The antibody Fv followed here covers a patch of strands and adjoining loops on a DUF397 domain-containing protein. It is a largely polar surface, where acidic and basic side chains sit among a few aromatic rings and a cysteine.

The target sequence is: MTAPEFLTFVRHVDGLRYHFERCGERNGRPAYRRSDGNVWCVWSSAEGWHCEGSDGVVNSRPVGSHGGGLAPPATVWRSFKNGRSYLYDVRFPAPEA

The starting design is: VH: QVQLQESGPGLVKPSETLSLTCTVSGFISDRYIYHWVRQAPGKGLEWLGVIFGNGKTFYNTPFTSRLTISVDTSKNQFSLKLSSVTAADTAVYYCARARGHSFKHWGQGTLVTVSS VL: EIVLTQSPDFQSVTPKEKVTITCRASQSVNNFLHWYQQKPDQSPKLLIKHATELVSGIPSRFSGSGSGTDFTLTINSLEAEDAATYYCQQSDSFPYTFGQGTKLEIK

The predicted pose of the binder on its target:
């Protein structure tokens, strides 16, 4: 039973997609890096599952309580940027062949 | 298994534009990132740049003024143009596809010679 | 730009021996270091990703280790088909860079 190799954020308003690859672990759970390298999806005891930029500032969280899961929740996430919020669906696409 | 194939002229005159196309079996997808890498004869690998399926690009620093990478999703192709070429641009040019940050799928490479 | 320095540039080795190739990064690349094999007149082939993850279909005699700035590719029992040039590549930040290569020949 292994963590998914990839995950995808799909923005509700326009379908914009962001793709992440598993790239090791953080705090005993998988860590994921966005394909352009600017954003991380990780777990911590303080924040639970979240995304953060290279500066460590949290910019996305799952909506609702999904605390101790061993993988990022495949559910709706909320992102905040420049005083606006956006919703995304998070999904686990098939592994690369 | 995905296949990548480079095509374009094998001989380019100095000061002209080197133009190559990579054809991807299947389709271009925003899930993958598409790279150009070159290798001068007898030398090592040099990363040139990347285009994402959605058109965003990043280029290696020495090439930012001369390099254009573009994608045509309707033809399942991405392309490289390198302007103002010199003999130093003679190399085998590879296209490559990644889903993450390493290059699992490569084209066979095409030699481009810059000569009068 | 992150410079990757491989050592040695060239190594002549006997079959069945253990071979190590090193790659040193000019600054930390965490585990975003990948290894490729390139045989003459062929495209590079990905062997190891994220420093230690063996790619599906690659023989288990290949392994990778290290993190941060110092990385090693190991071939535990060399076979004749392993004669090739080996490159490390970092993906910690753009521009992506390659090491200068290590050419491995069989005695």
């Amino acid at each position: 039973m292994t963590a998914p190799e990839f995950l995808t954020f799909v923005r509700h308003v326009d379908g914009l997609r962001y793709h992440f690859e598993r790239c090791g672990e953080r705090n005993g759970r998988p860590a994921y890096r966005r394909s352009d390298g600017n954003v991380w999806c990780v777990w911590s005891s303080a924040e639970g599952w979240h995304c953060e930029g290279s500066d460590g500032v949290v910019n996305s969280r799952p909506v609702g309580s999904h605390g101790g899961g061993l993988a990022p929740p495949a559910t709706v996430w909320r992102s905040f940027k420049n005083g606006r919020s956006y919703l995304y669906d998070v999904r686990f696409p098939a592994p690369e062949a | 298994q995905v296949q990548l194939q480079e095509s374009g002229p094998g001989l380019v005159k100095p000061s002209e534009t080197l133009s190559l196309t990579c054809t991807v079996s299947g389709f271009i997808s925003d899930r993958y990132i598409y790279h150009w890498v070159r290798q001068a004869p007898g030398k090592g690998l040099e990363w040139l740049g990347v285009i994402f399926g959605n058109g965003k690009t990043f280029y290696n620093t020495p090439f930012t003024s001369r390099l254009t990478i573009s994608v045509d999703t309707s033809k399942n192709q991405f392309s490289l143009k390198l302007s103002s070429v010199t003999a130093a641009d003679t190399a085998v040019y590879y296209c490559a596809r990644a889903r993450g940050h390493s290059f699992k799928h490569w084209g066979q490479g095409t030699l481009v010679t810059v000569s009068s | 730009e992150i410079v990757l320095t491989q050592s040695p540039d060239f190594q002549s080795v006997t079959p069945k021996e253990k071979v190590t190739i090193t790659c040193r990064a000019s600054q930390s690349v965490n585990n975003f270091l990948h290894w490729y094999q390139q045989k003459p007149d062929q495209s590079p082939k990905l062997l190891i990703k994220h420093a230690t993850e063996l790619v599906s279909g690659i023989p288990s005699r290949f392994s990778g280790s290290g993190s941060g700035t110092d990385f090693t590719l190991t071939i535990n029992s060399l076979e004749a088909e392993d004669a090739a040039t080996y490159y490390c590549q970092q993906s910690d930040s753009f521009p992506y860079t390659f090491g200068q290569g290590t050419k491995l020949e069989i005695k």

Every structure and binding outcome below is a model's prediction, and none has been measured in the lab. Binder residues carry a VH or VL label, and numbering runs sequentially along each chain instead of following an antibody scheme. Each variant is built on and compared with the working design, meaning the best one so far.

## Variant 1: VH R99F

VH Arg99, in CDR-H3, rests against target Phe6 and Glu96 and hydrogen bonds to the backbone of Ala94. Changing it to phenylalanine is predicted to diminish binding sharply. The variant cannot be placed reliably on the target, so its contacts are unknown, but a rigid ring may be a poor substitute for a polar side chain here.

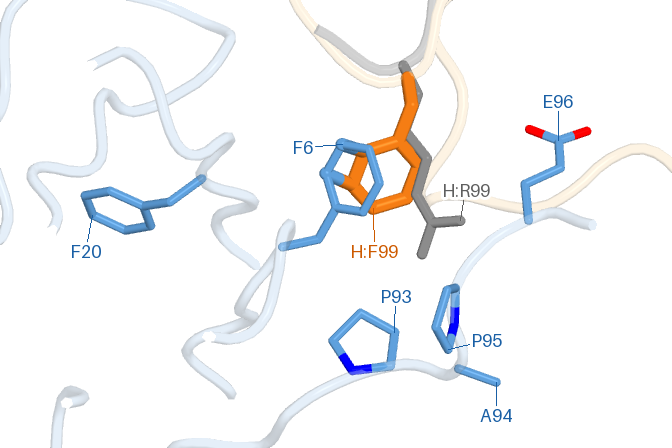
VH R99F near target Phe6, Ala94 and Glu96, with the old side chain in gray, the new one in orange and target residues in blue. Only one of the repeated predictions is pictured each time, with dashes for its possible hydrogen bonds; only those that persist from model to model count as bonds in the text.

## Variant 2: VH H101Y

Tyrosine replaces VH His101, a CDR-H3 residue lying against target Arg33 and Ser35. The histidine hydrogen bonds to the target's Arg34 backbone and, through its own backbone, to Glu21. Predicted binding is greatly diminished, and no dependable pose emerges. Tyrosine's longer, hydroxyl-tipped ring may not fit the space.

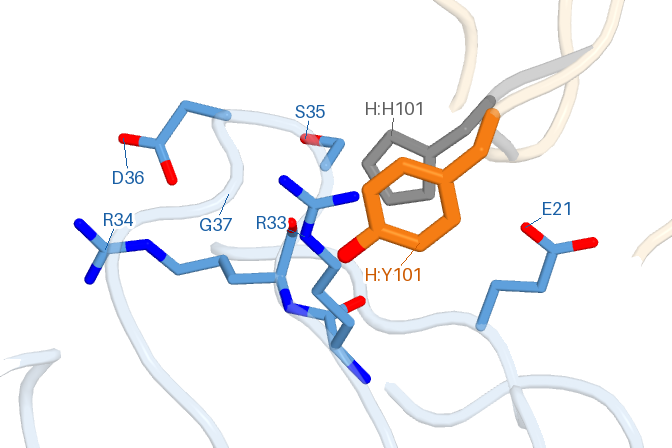
VH H101Y laid onto the earlier design's pose, beside target Glu21, Arg33, Arg34 and Ser35.

## Variant 3: VH R99Y

Tyrosine now takes the place of VH Arg99, next to target Phe6, Ala94 and Glu96. This is predicted to diminish binding severely, and the binder's position becomes uncertain. Adding a hydroxyl does not rescue the ring, which suggests that aromatic bulk is the difficulty.

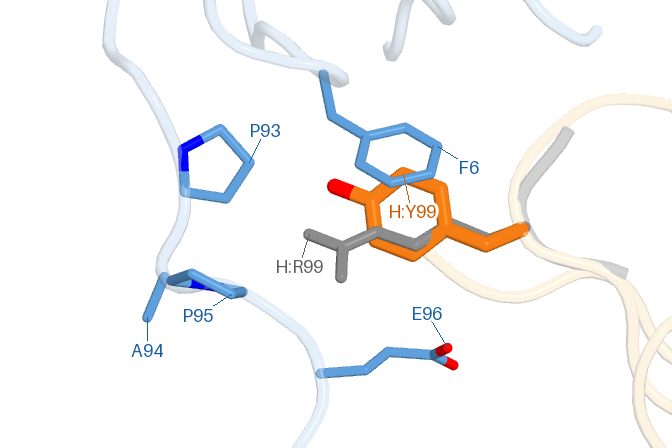
VH R99Y with target Phe6, Ala94 and Glu96.

## Variant 4: VH Y32M and VL S93G

VH Tyr32 in CDR-H1, which leans on target Glu96, becomes methionine. VL Ser93 in CDR-L3, which only grazes target Arg33, becomes glycine. Together they are predicted to diminish binding by a wide margin, leaving no trustworthy pose. Losing the ring or loosening the loop could each be responsible.

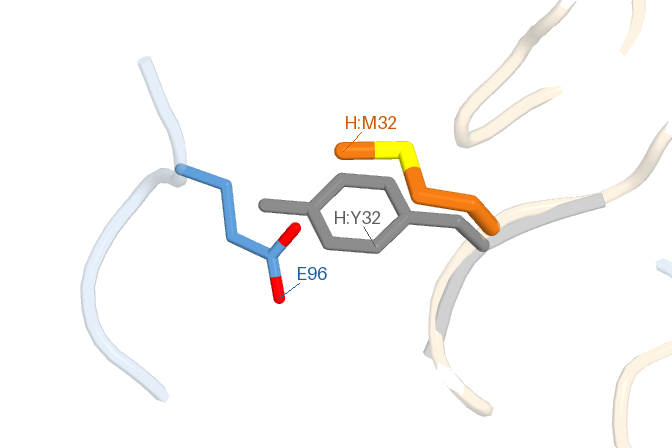
VH Y32M beside target Glu96.

## Variant 5: VH R31Q and VL K49N

Two positive residues become neutral amides: VH Arg31 in CDR-H1, which touches target His19, and VL Lys49 in the framework, which forms a salt bridge with target Glu5. The pair strongly diminishes predicted binding, and the model finds no convincing arrangement. Losing the salt bridge is a plausible cause, though neither change is tested alone.

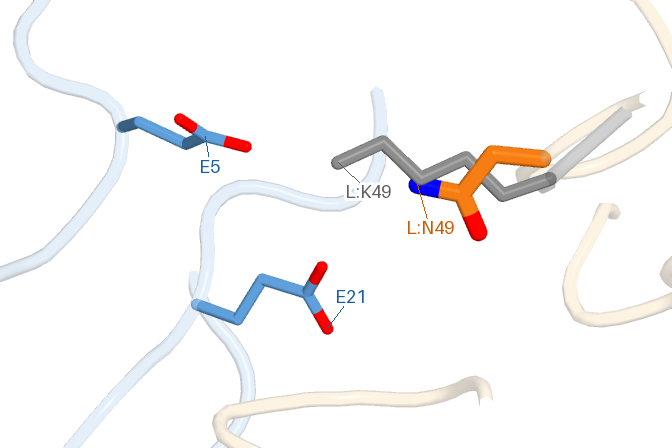
VL K49N laid onto the earlier design's pose, near target Glu5 and Glu21.

## Variant 6: VH D30E

VH Asp30 in CDR-H1 hydrogen bonds to target His19 through both backbone and side chain. Glutamate keeps the charge and adds one carbon. The change is predicted to diminish binding steeply. With no reliable structure to inspect, one can only infer that the site depends on aspartate's shorter reach.

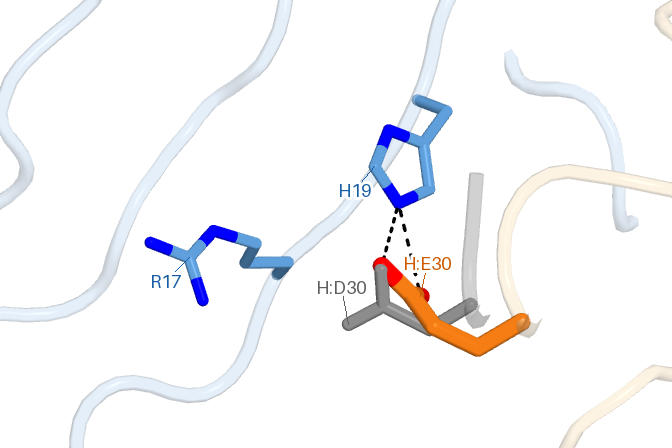
VH D30E with target Arg17 and His19.

## Variant 7: VL K49R

Arginine stands in for VL Lys49, the salt bridge partner of target Glu5. Binding is predicted to be much diminished, with no clear pose, so the starting sequence remains the working design. Positive charge alone appears insufficient, perhaps because arginine's broad, flat tip cannot sit where lysine's compact amine does.

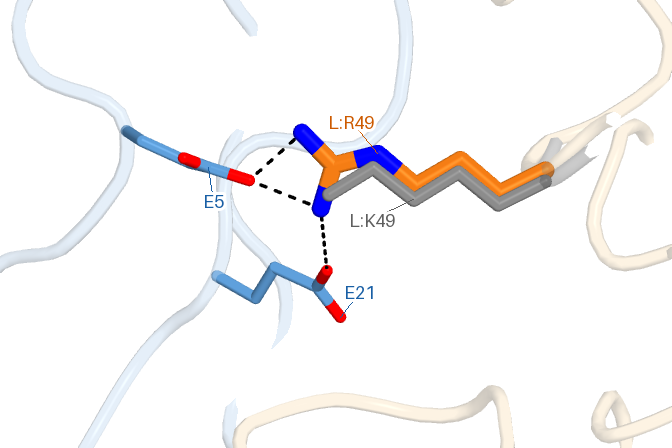
VL K49R near target Glu5 and Glu21.

## Variant 8: VH H101F and VL D92N

Phenylalanine replaces VH His101, which contacts target Glu21, Arg33, Arg34 and Ser35. Asparagine replaces VL Asp92 in CDR-L3, whose backbone hydrogen bonds to target Arg33. The combination is predicted to boost binding, and both changes enter the working design.

VH Phe101 keeps the backbone bond to target Glu21 and nestles against Glu21, Cys23, Arg33 and Ser35, giving up the bond to Arg34. VL Asn92 keeps the backbone bond to target Arg33. Nearby, VL His50 gains a hydrogen bond to target Glu21, while VL Ser91 loses its backbone bond to Arg33. Either change could account for the gain.

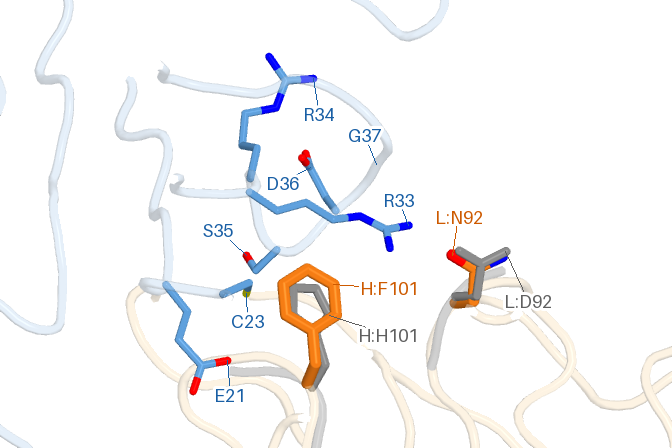
VH H101F and VL D92N with target Glu21, Cys23, Arg33 and Ser35.

## Variant 9: VL F32Y and VL K49R

VL Phe32 in CDR-L1, which sits against target Cys23, Arg33 and Trp40, becomes tyrosine. VL Lys49, now bridging to both Glu5 and Glu21 of the target, becomes arginine. These changes are predicted to diminish binding heavily, and the complex has no well-defined pose. VL K49R was damaging by itself and may explain this, so little can be said about the tyrosine.

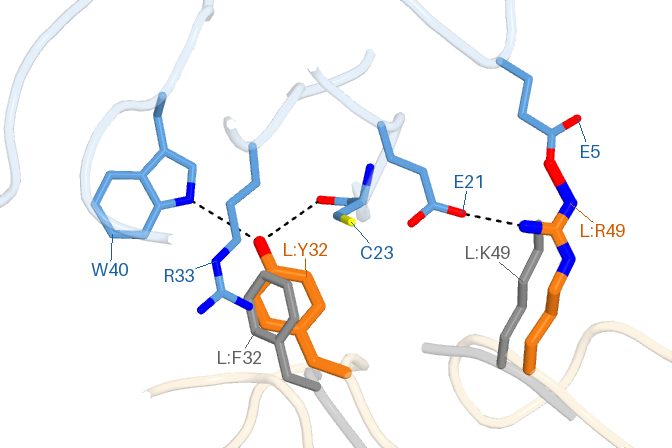
VL F32Y and VL K49R among target Glu5, Glu21, Cys23, Arg33 and Trp40.

## Variant 10: VH R31Y

VH Arg31, lying against target His19, is changed to tyrosine. Predicted binding holds about level, and the working design keeps arginine. The ring reaches target Thr8 and Pro93 as well as His19, but neighbouring VH Asp30 loses a hydrogen bond to His19. The added packing and the lost bond may cancel out.

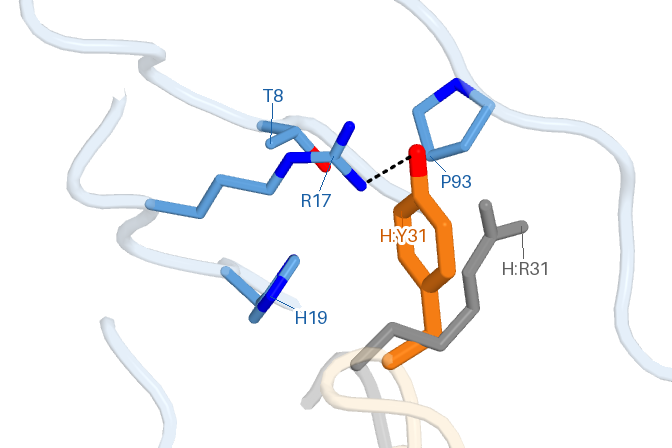
VH R31Y with target Thr8, Arg17, His19 and Pro93.

## Variant 11: VL F32L

Leucine replaces VL Phe32 where it meets target Cys23, Arg33 and Trp40. This is predicted to boost binding, and the change is carried forward.

In this model, leucine touches target Cys23 and Arg33 but not Trp40. VL Asn92 gains a further hydrogen bond to target Arg33, while VH His105 stops packing against target Glu96. The smaller side chain may give Arg33 room to settle against the asparagine.

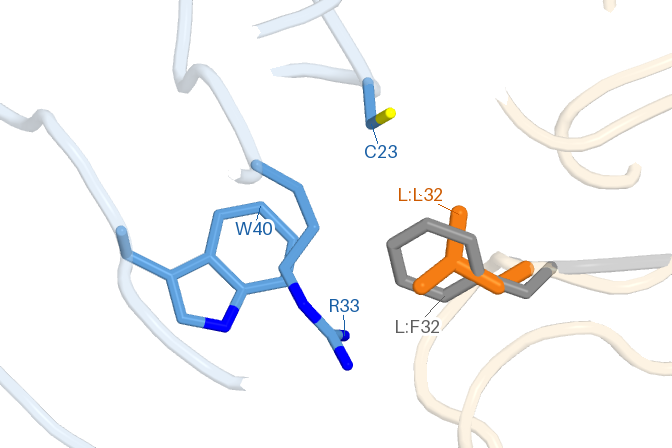
VL F32L beside target Cys23, Arg33 and Trp40.

## Variant 12: VH F52K

VH Phe52 in CDR-H2 covers target Ser35 and Asp36. Putting lysine there is predicted to diminish binding greatly. The lysine touches Asp36 and hydrogen bonds to its backbone, but forms no salt bridge and leaves Ser35, which VH Ile33 now contacts. A flat ring probably covers this target loop better than a flexible, charged chain that is costly to remove from water.

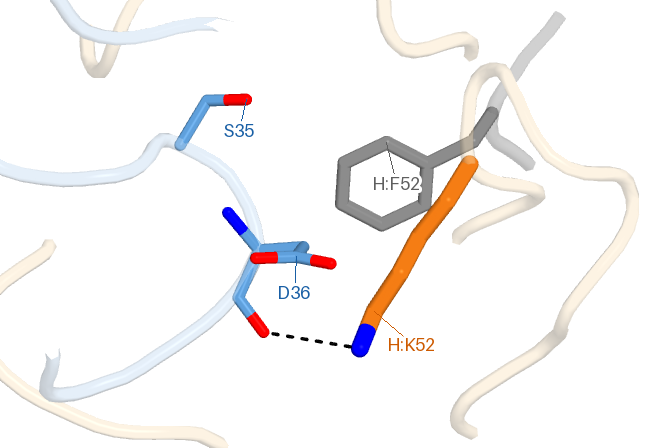
VH F52K with target Ser35 and Asp36.

## Variant 13: VH R31E and VL L32F

VH Arg31, now only brushing target His19, Pro93 and Ala94, becomes glutamate. VL Leu32, against target Cys23 and Arg33, returns to phenylalanine. There is little difference in predicted binding, and neither change is kept. VH Glu31 forms a salt bridge with target Arg17, and VL Phe32 regains contact with Trp40. Since leucine was favored before, the new bridge may be offsetting the reversal.

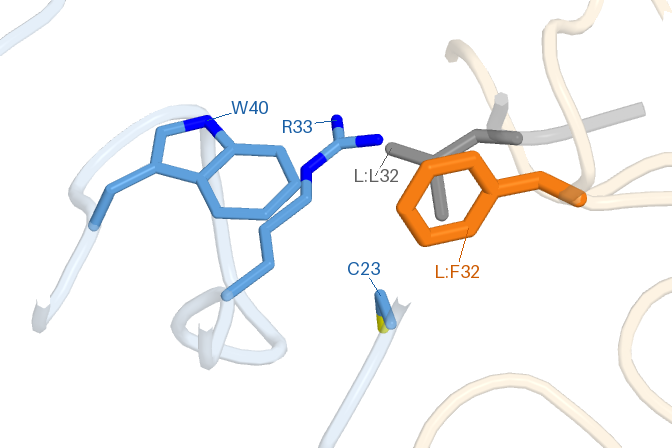
VL L32F near target Cys23, Arg33 and Trp40.

## Variant 14: VH R99S

VH Arg99, currently touching target Phe6 and bonding to the Ala94 backbone, is shortened to serine. Binding is predicted to stay about the same, so arginine remains.

Serine contacts target Phe6 and hydrogen bonds to Glu96. VH Arg31 picks up the bond to the target's Ala94 backbone, and VH His105 gains one to Glu96. The position seems to accept a small polar residue more readily than a ring, although the rings were tried on an earlier working design.

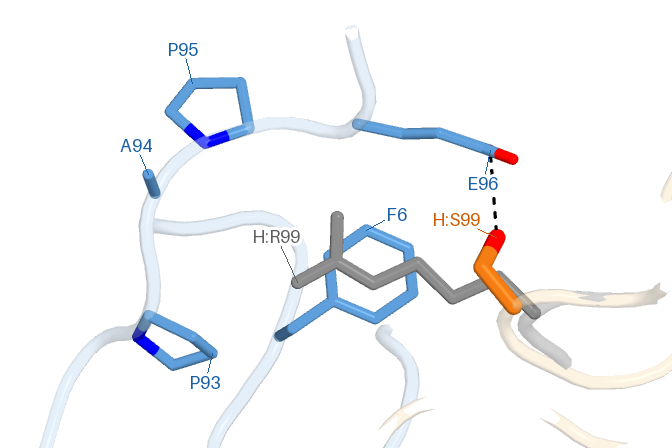
VH R99S with target Phe6, Ala94 and Glu96.

## Variant 15: VH F101R

Arginine replaces VH Phe101, which lies against target Glu21, Cys23 and the stretch from Arg33 to Ser35. The change diminishes predicted binding. Arginine hydrogen bonds to the backbones of target Arg34 and Gly37, but the bond to Glu21 is gone and its charge sits close to target Arg33. Contacts around target Ser35 also rearrange. Repulsion between the two arginines likely helps outweigh the new bonds.

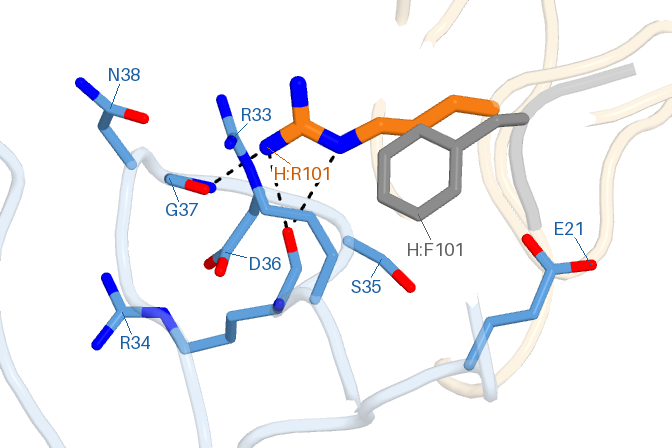
VH F101R among target Glu21, Arg33, Arg34 and Gly37.

## Variant 16: VH I33E

VH Ile33 in CDR-H1, in only faint contact with target Ser35, becomes glutamate. This is predicted to diminish binding drastically, and no credible pose is found. So light a contact does not explain the loss. The new charge may be partly buried, or may disturb the binder's own loops.

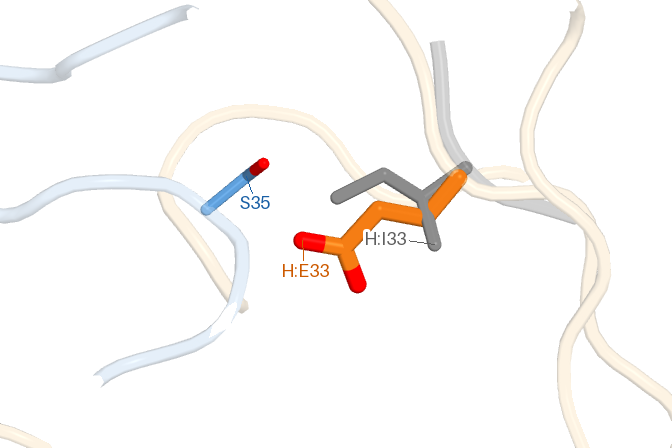
VH I33E beside target Ser35.

## Variant 17: VH F101H

VH Phe101, packed among target Glu21, Cys23, Arg33, Arg34 and Ser35, goes back to histidine. The reversal is predicted to boost binding and joins the working design.

Histidine hydrogen bonds to target Glu21 through both backbone and side chain, bonds to the Arg34 backbone, and still rests on Arg33 and Ser35. VH Ile33 closes onto target Ser35, while VL Lys49 loses its bridge to Glu21. A compact polar ring seems to suit this polar site best. The result also hints that VL D92N drove the gain in variant 8, though it was never tried alone.

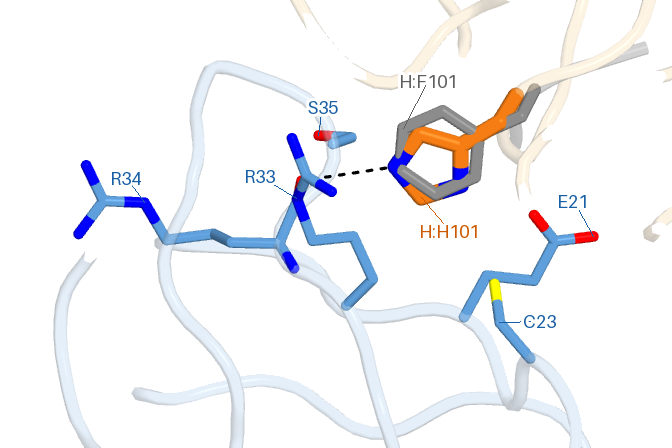
VH F101H with target Glu21, Cys23, Arg33, Arg34 and Ser35.

## The final design and what the target wants

Variant 17 is the best design overall. It differs from the start only by VL F32L and VL D92N, which together are predicted to boost binding greatly, and its interface is modelled with confidence.

Its sequence is: VH: QVQLQESGPGLVKPSETLSLTCTVSGFISDRYIYHWVRQAPGKGLEWLGVIFGNGKTFYNTPFTSRLTISVDTSKNQFSLKLSSVTAADTAVYYCARARGHSFKHWGQGTLVTVSS VL: EIVLTQSPDFQSVTPKEKVTITCRASQSVNNLLHWYQQKPDQSPKLLIKHATELVSGIPSRFSGSGSGTDFTLTINSLEAEDAATYYCQQSNSFPYTFGQGTKLEIK

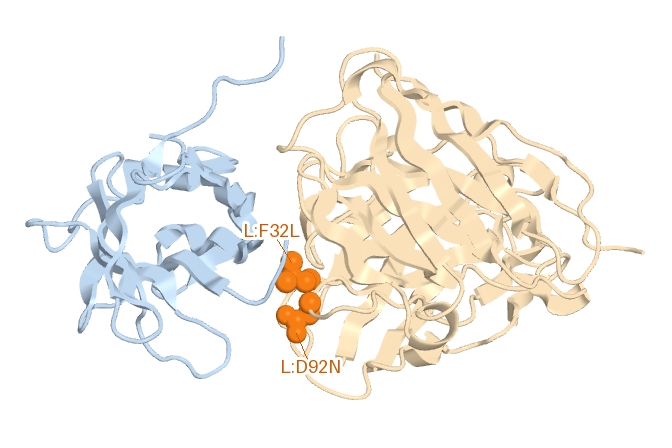
The whole final complex, with the target in pale blue, the binder in pale orange and the side chains changed by VL F32L and VL D92N as orange spheres.

At the center of the site, around target Glu21, Cys23 and Arg33, the predictions favor compact side chains and well-placed hydrogen bonds. VH His101 and VL His50 bond to Glu21, and VL Asn92 bonds to Arg33. VL Leu32 supplies modest hydrophobic bulk against Cys23 and Arg33, also reaching target Trp40 in the final model.

Around that center, they favor hydrophobic cover from VH Ile33 and VH Phe52 over the target's Ser35 loop, lysine at VL 49 for target Glu5, and aspartate at VH 30 for target Arg17 and His19. VH Tyr32 meets target Glu96, and VH Lys56 pairs with target Asp36. There is more freedom at VH 31, and VH 99 accepts either arginine or serine.

The predictions argue against aromatic rings at VH 99, tyrosine or arginine at VH 101, glutamate at VH 33 and lysine at VH 52. Even the charge-preserving changes VH D30E and VL K49R fare badly, which suggests that this surface needs a side chain's length and shape matched as closely as its charge.